Q: The target is a PUA domain-containing protein, with this sequence: MMSKDWSIRKRRPVRRKHIAPLLKALEQSLGIDLSVDGAFLEMAEYGPWQMVFVNKVAIAIEVKNDDNERFAFLTLRGFLEHNDAAKWVEVDHGAIPFLMNGADCMVAGVQAADETIEKGELVWIRDMTHKKPLAIGWSIMAGSEMAEASKGKGIKTLHWFGDELWEMES

The binder is a nanobody that starts as: QVQLQESGGGLVQAGGSLRLSCTTSGFTSSIYAVSWFRQAPGEEREFVGRITASYGDTRYADSVKGRFTISRDNAKNTFYLQMNSLKTEDTAVYYCAATLYDGTTLYWGQGTQVTVSS

Structure prediction before any mutation:
Amino acid sequence: MMSKDWSIRKRRPVRRKHIAPLLKALEQSLGIDLSVDGAFLEMAEYGPWQMVFVNKVAIAIEVKNDDNERFAFLTLRGFLEHNDAAKWVEVDHGAIPFLMNGADCMVAGVQAADETIEKGELVWIRDMTHKKPLAIGWSIMAGSEMAEASKGKGIKTLHWFGDELWEMES
Amino acid sequence: QVQLQESGGGLVQAGGSLRLSCTTSGFTSSIYAVSWFRQAPGEEREFVGRITASYGDTRYADSVKGRFTISRDNAKNTFYLQMNSLKTEDTAVYYCAATLYDGTTLYWGQGTQVTVSS
Repeated sequence: MMSKDWSIRKRRPVRRKHIAPLLKALEQSLGIDLSVDGAFLEMAEYGPWQMVFVNKVAIAIEVKNDDNERFAFLTLRGFLEHNDAAKWVEVDHGAIPFLMNGADCMVAGVQAADETIEKGELVWIRDMTHKKPLAIGWSIMAGSEMAEASKGKGIKTLHWFGDELWEMES
Repeated sequence: QVQLQESGGGLVQAGGSLRLSCTTSGFTSSIYAVSWFRQAPGEEREFVGRITASYGDTRYADSVKGRFTISRDNAKNTFYLQMNSLKTEDTAVYYCAATLYDGTTLYWGQGTQVTVSS
């Protein structure tokens, strides 16, 4: 399907001042320090994604919820560099193949969740053993509810290991 | 016809042990996980623990960690709840429940009474 391949569009250098609100929001929500001083910063589009590159690696995205509100989050490659970030959800081994096929995360697969997660927030999903990032998505419930629920969807998956964004050449 | 049946409940002294069984039958789709719940009179149902069917990953409520163990016997379609160091507050009807791979379908057993006397 030649017509379905995305390409990086509108890739351009940006000054830190230009993206400072996005970076600040991301650091505050995840409790991390991106340490972008002196970094080569770029913005671009890739399919549906608005992206931020840090030293030529796609580290962050901007996404919209169902109400067209804009939010910043890390990509999976970003979480590889910030595995101490908040808003994590841990899953059992049986959930991994489904997440890596783009399936939503069911609560039956959840082993633990960051209790600070509120309904409707962006979260990242990691394996229970090595804490490696597997996917990101929109939480359908609070983190405290997710760990205690016995059925239903917990997270609507947005980006996962092996998807078009992960496979993007940068 | 899908069935889960608990057995092994009864009267036990505090500090004692009891093993509950949950036998599954009639499932046409694979079970993802089996959970144990309990309900004391006048209380809401409480999560006890869960085991995944394929990988055996377990998770326990804080109130039972270190005292209860969930296991399975792959050959017998049976899941177990081993309860050690029992306390009077463990008195409840215990239920097993099976979650299918769709993540939304949940089947319940009928329950078995556990009574812990002091």

Where does it sit on the target?

A: The site includes target D92 and the helical residues H93 to A95 and F98, a stretch from M106 to Q111, and another from A147 to G152. Numbering is sequential along each chain rather than by an antibody scheme. All structures and effects on binding are computed, not measured, and may be mistaken.

Q: What does the replacement Y32S do in the binder's CDR1?

A: Predicted affinity decreases sharply. Y32 lies against target D92, G94, A108 and G109, and hydrogen-bonds to D92 and the backbone of A95. With serine, the model cannot place the binder reliably. Serine keeps a hydroxyl, but probably lacks the reach to bridge these two stretches of the target.

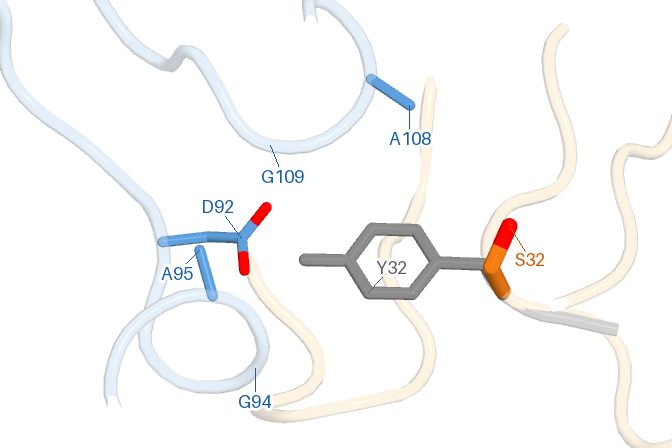
Y32S is laid onto the earlier pose, with the old side chain gray, the new one orange, and target D92, G94, A95, A108 and G109 blue. These views use one predicted model apiece and draw its polar contacts as dashes; the text counts only contacts that most of the models share.

Q: And Y32V at the same position?

A: This variant is also predicted to bind far worse, and its pose is uncertain. Valine is hydrophobic but has neither tyrosine's broad ring nor its hydroxyl. Together, the two replacements suggest that a small side chain, polar or not, cannot fill this space.

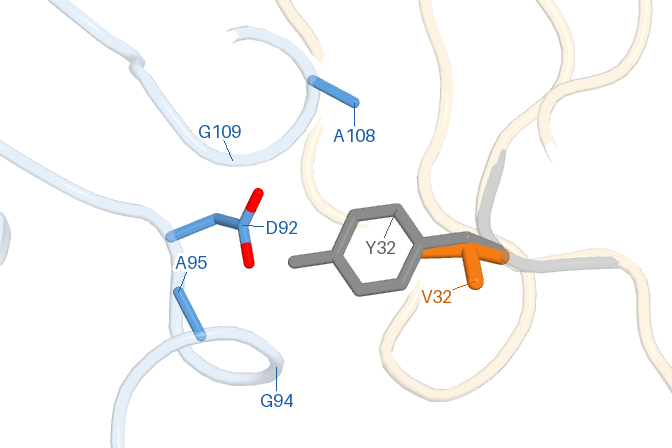
Y32V is overlaid on the earlier pose beside target D92, G94, A95, A108 and G109.

Q: What about L106R in CDR3?

A: It is much less likely to bind, by the model. Binder L106 rests against target K151, whereas the arginine variant has no dependable pose. A plausible cause is repulsion between the new positive charge and that lysine.

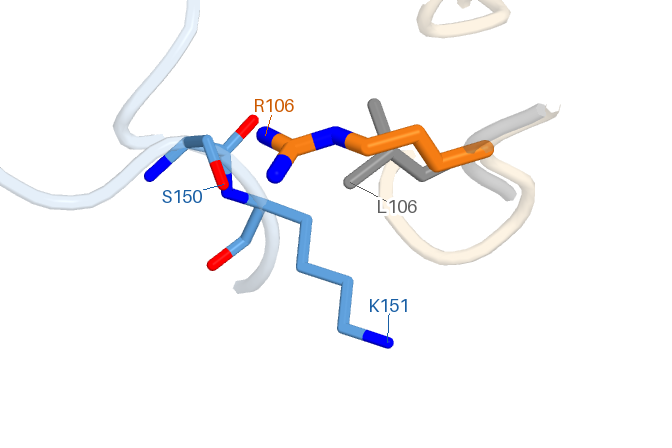
L106R is set on the earlier pose near target S150 and K151.

Q: How does D57K in CDR2 fare?

A: Predicted affinity is far lower. Binder D57 touches target D92, H93 and M128, and hydrogen-bonds to both the side chain and backbone of H93. It sits close to the like charge of D92, so a reversal might look attractive, yet lysine leaves no convincing complex. The short aspartate's bonds to H93 probably matter more than that repulsion.

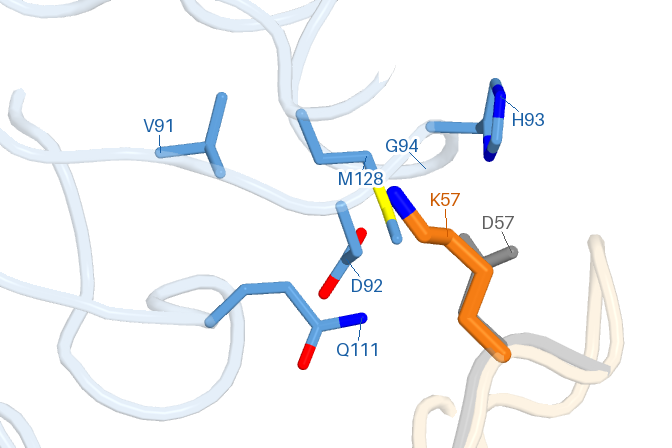
D57K is placed on the earlier pose among target residues including D92, H93 and M128.

Q: What happens with T99L in CDR3?

A: The replacement is predicted to be deleterious, so the starting design remains the current lead. Binder T99 contacts target A108 and hydrogen-bonds to the backbone of S150. Leucine cannot make that side-chain bond and is bulkier. Either could matter, and the variant's pose is too uncertain to say which.

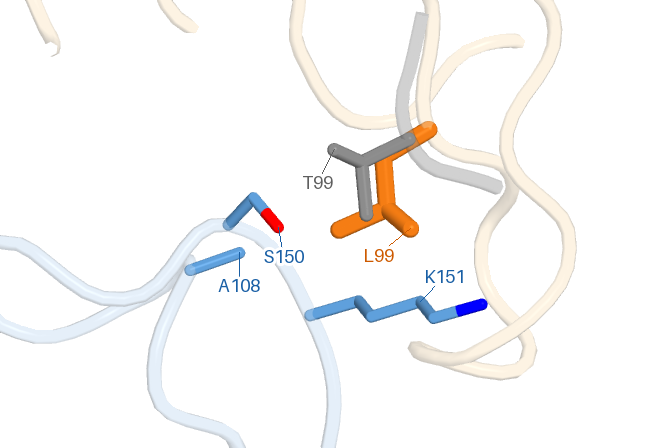
T99L is shown with target A108, S150 and K151.

Q: And T99V?

A: Predicted affinity increases, and this variant becomes the current lead. Valine keeps the contact with target A108 while giving up the bond to S150. Elsewhere, the backbone of binder T58 gains a hydrogen bond to target Q111, and binder F37 loses contact with S150. The threonine's bond therefore seems dispensable. Valine closely matches threonine in size and branching, which suggests that leucine's problem is its shape.

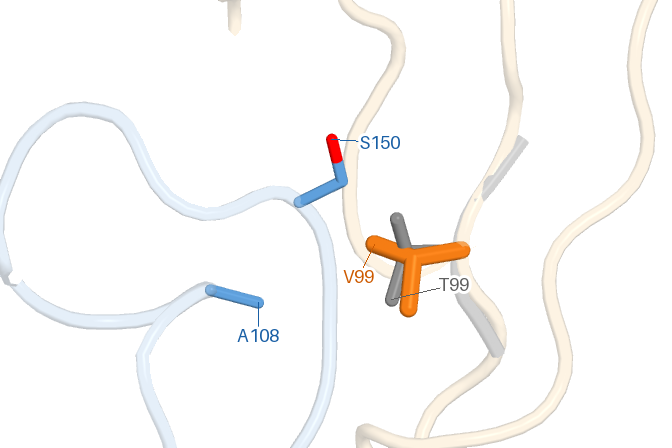
T99V appears beside target A108 and S150.

Q: With V99 in place, what does R59L in CDR2 do?

A: It is predicted to bind better and is carried forward. In the current lead, R59 lies against target Q111 and A147 and hydrogen-bonds to the A147 backbone. Leucine retains only the packing against A147. Meanwhile, binder Y32 gains contact with target M106, binder R50 bonds to the backbone of target A108, and binder V99 loses its contact with A108. A compact hydrophobic side chain may let the surrounding interface settle more favorably.

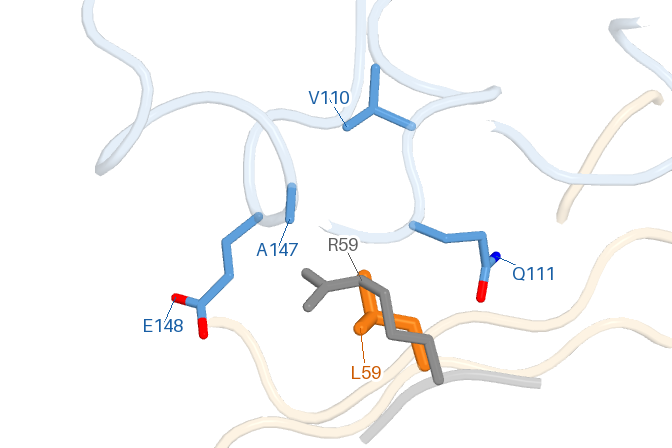
R59L is shown with target V110, Q111, A147 and E148.

Q: What follows from L59E at that position?

A: Predicted affinity decreases steeply. Leucine's contact with target A147 gives way to a complex the model cannot settle. Glutamate brings a negative charge near target E148, which may explain why it fares so much worse where both leucine and arginine are accommodated. L59 stays.

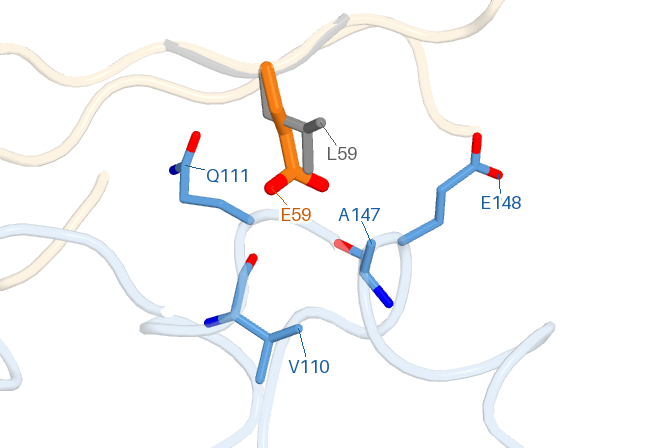
L59E is laid onto the earlier pose near target V110, Q111, A147 and E148.

Q: Back in CDR3, what about L106D?

A: This variant is more likely to bind, by the model, and becomes the current lead. Binder L106 simply rests against target S150 and K151. Aspartate keeps the K151 contact, forms a salt bridge with it and hydrogen-bonds to S150, although binder Y32 loses contact with target G109. Set beside the arginine result, this suggests that the position favors a charge complementary to the lysine.

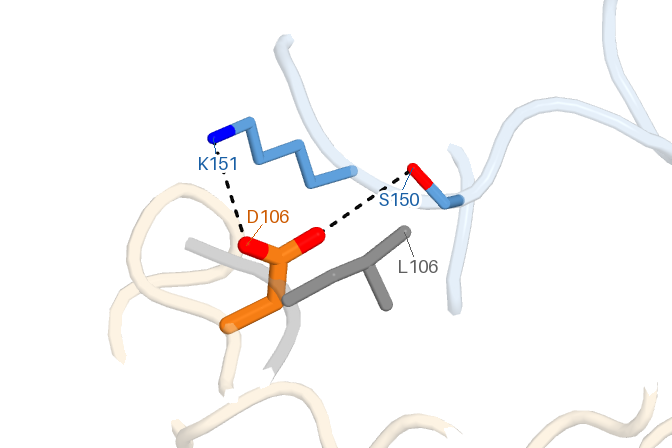
L106D appears with target S150 and K151.

Q: What does T104E do in the same loop?

A: It is predicted to be about neutral, so the current lead keeps T104. The threonine only grazes target K151 and G152. Glutamate lies against G152 but forms no salt bridge. Merely placing an acid near a lysine seems insufficient, perhaps because this position is at the edge of the interface.

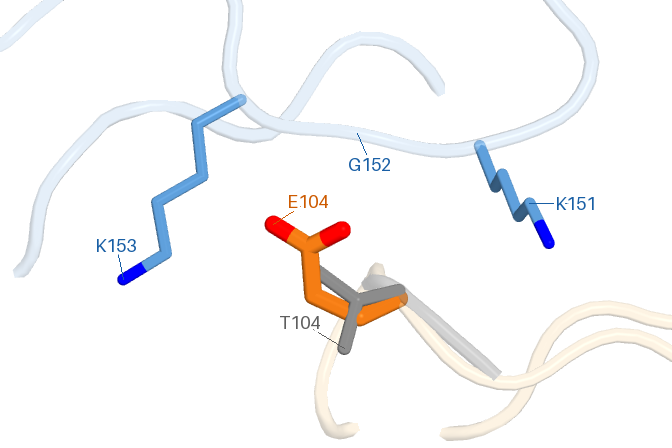
T104E is shown near target K151, G152 and K153.

Q: And D102L, also in CDR3?

A: Predicted affinity is much lower, and no reliable pose emerges. Binder D102 makes only glancing contact with target M106, so its contacts do not explain the result. It might help hold the loop in shape, but that is conjecture.

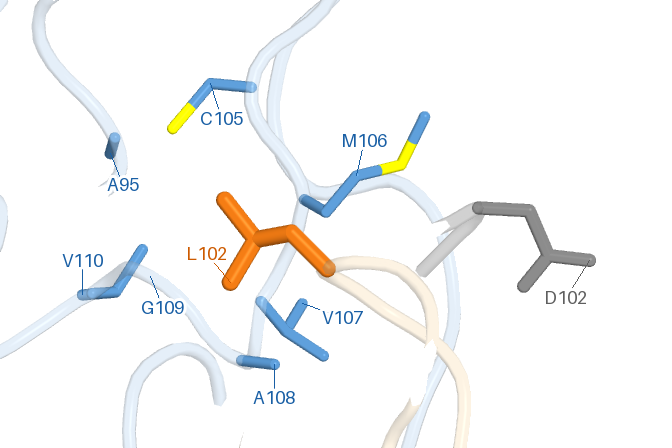
D102L is overlaid on the earlier pose with target A95 and C105 through V110.

Q: How does R50G in CDR2 compare with the current lead?

A: It is predicted to be strongly deleterious. Binder R50 leans on target A108 and, in the current lead, hydrogen-bonds to the backbones of A147 and A149. Arginine is well suited to reaching backbone carbonyls. Glycine removes that reach and adds flexibility, either of which could account for the variant's uncertain placement.

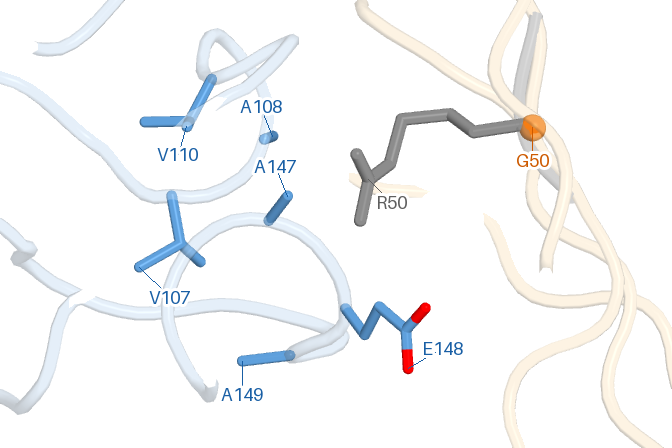
R50G is set on the earlier pose among target residues including A108, A147 and A149.

Q: What about Y55R in that loop?

A: The variant is predicted to bind far worse. Binder Y55 lies against target H93 and G94. With arginine, the nanobody adopts a different pose, and R55 hydrogen-bonds to the backbone of target E81, outside the original site. That new bond apparently does not make up for losing the earlier arrangement.

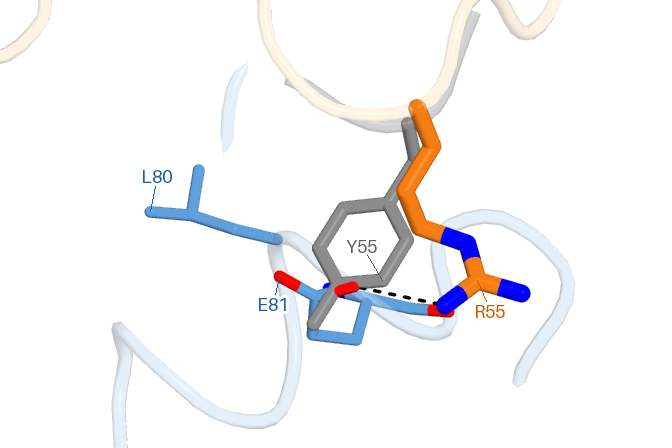
Y55R is shown near target L80 and E81, with the old binder laid onto the new pose.

Q: And Y55G?

A: It is far less likely to bind, by the model, which finds no trustworthy pose. Glycine has no side chain to cover target H93 and G94. Since neither it nor the long, charged arginine substitutes, tyrosine's flat ring probably suits this end of the helix.

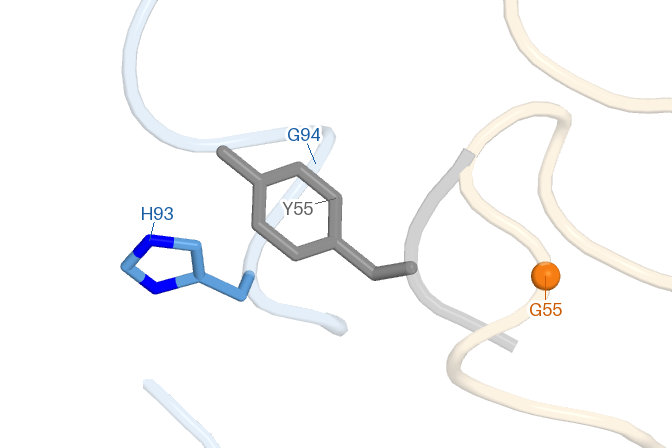
Y55G appears beside target H93 and G94.

Q: What does G103D do in CDR3?

A: Predicted affinity decreases, and the current lead is unchanged. Binder G103 makes a backbone-to-backbone hydrogen bond with target G152, while aspartate has no consistent target contact. Binder Y32 regains target G109, and binder Y101 adds bonds to the backbones of target D104 and M106, but these apparently do not compensate. Glycine may allow a close approach or a loop shape that aspartate hinders.

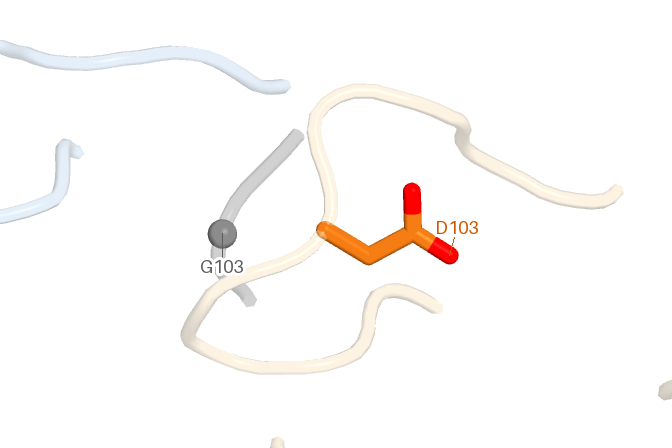
G103D is shown with the old binder laid onto the new pose and no target residue close enough to draw.

Q: Which variant ranks highest overall?

A: The one combining T99V, R59L and L106D. Its predicted affinity is far higher than the starting design's, and its interface is modelled with confidence. Its sequence is: QVQLQESGGGLVQAGGSLRLSCTTSGFTSSIYAVSWFRQAPGEEREFVGRITASYGDTLYADSVKGRFTISRDNAKNTFYLQMNSLKTEDTAVYYCAAVLYDGTTDYWGQGTQVTVSS

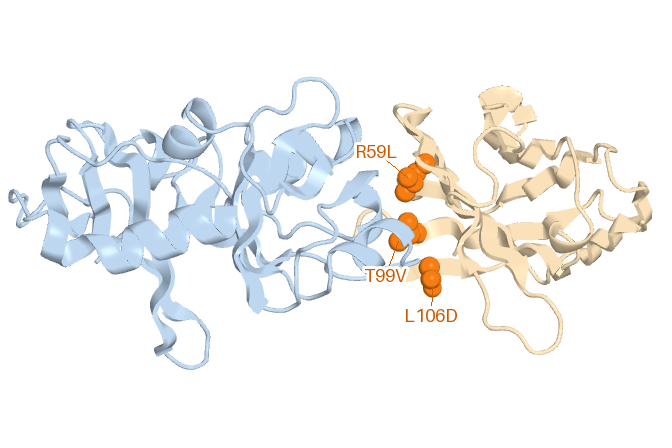
The whole final complex shows the target in pale blue and the binder in pale orange, with the side chains from R59L, T99V and L106D as orange spheres.

Q: What does this target want from a binder?

A: The predictions favor tyrosines at binder positions 32 and 55 to cover the region around target D92 to G94, with an aspartate at 57 bonding to target H93. Along the target's A147 to G152 stretch, they favor a binder arginine at 50 and glycine at 103 for bonds to the backbone, and an aspartate at 106 to pair with S150 and K151. Modest hydrophobic side chains complete the fit: in the final model, binder L59 meets target Q111 and A147, and binder V99 meets K151.

In the binder, they argue against shrinking Y32, R50 or Y55, putting a positive charge at 55, 57 or 106, putting an acid at 59 or 103, and enlarging 99 to leucine. They also favor keeping D102, a reminder that a residue with little target contact is not necessarily free to change.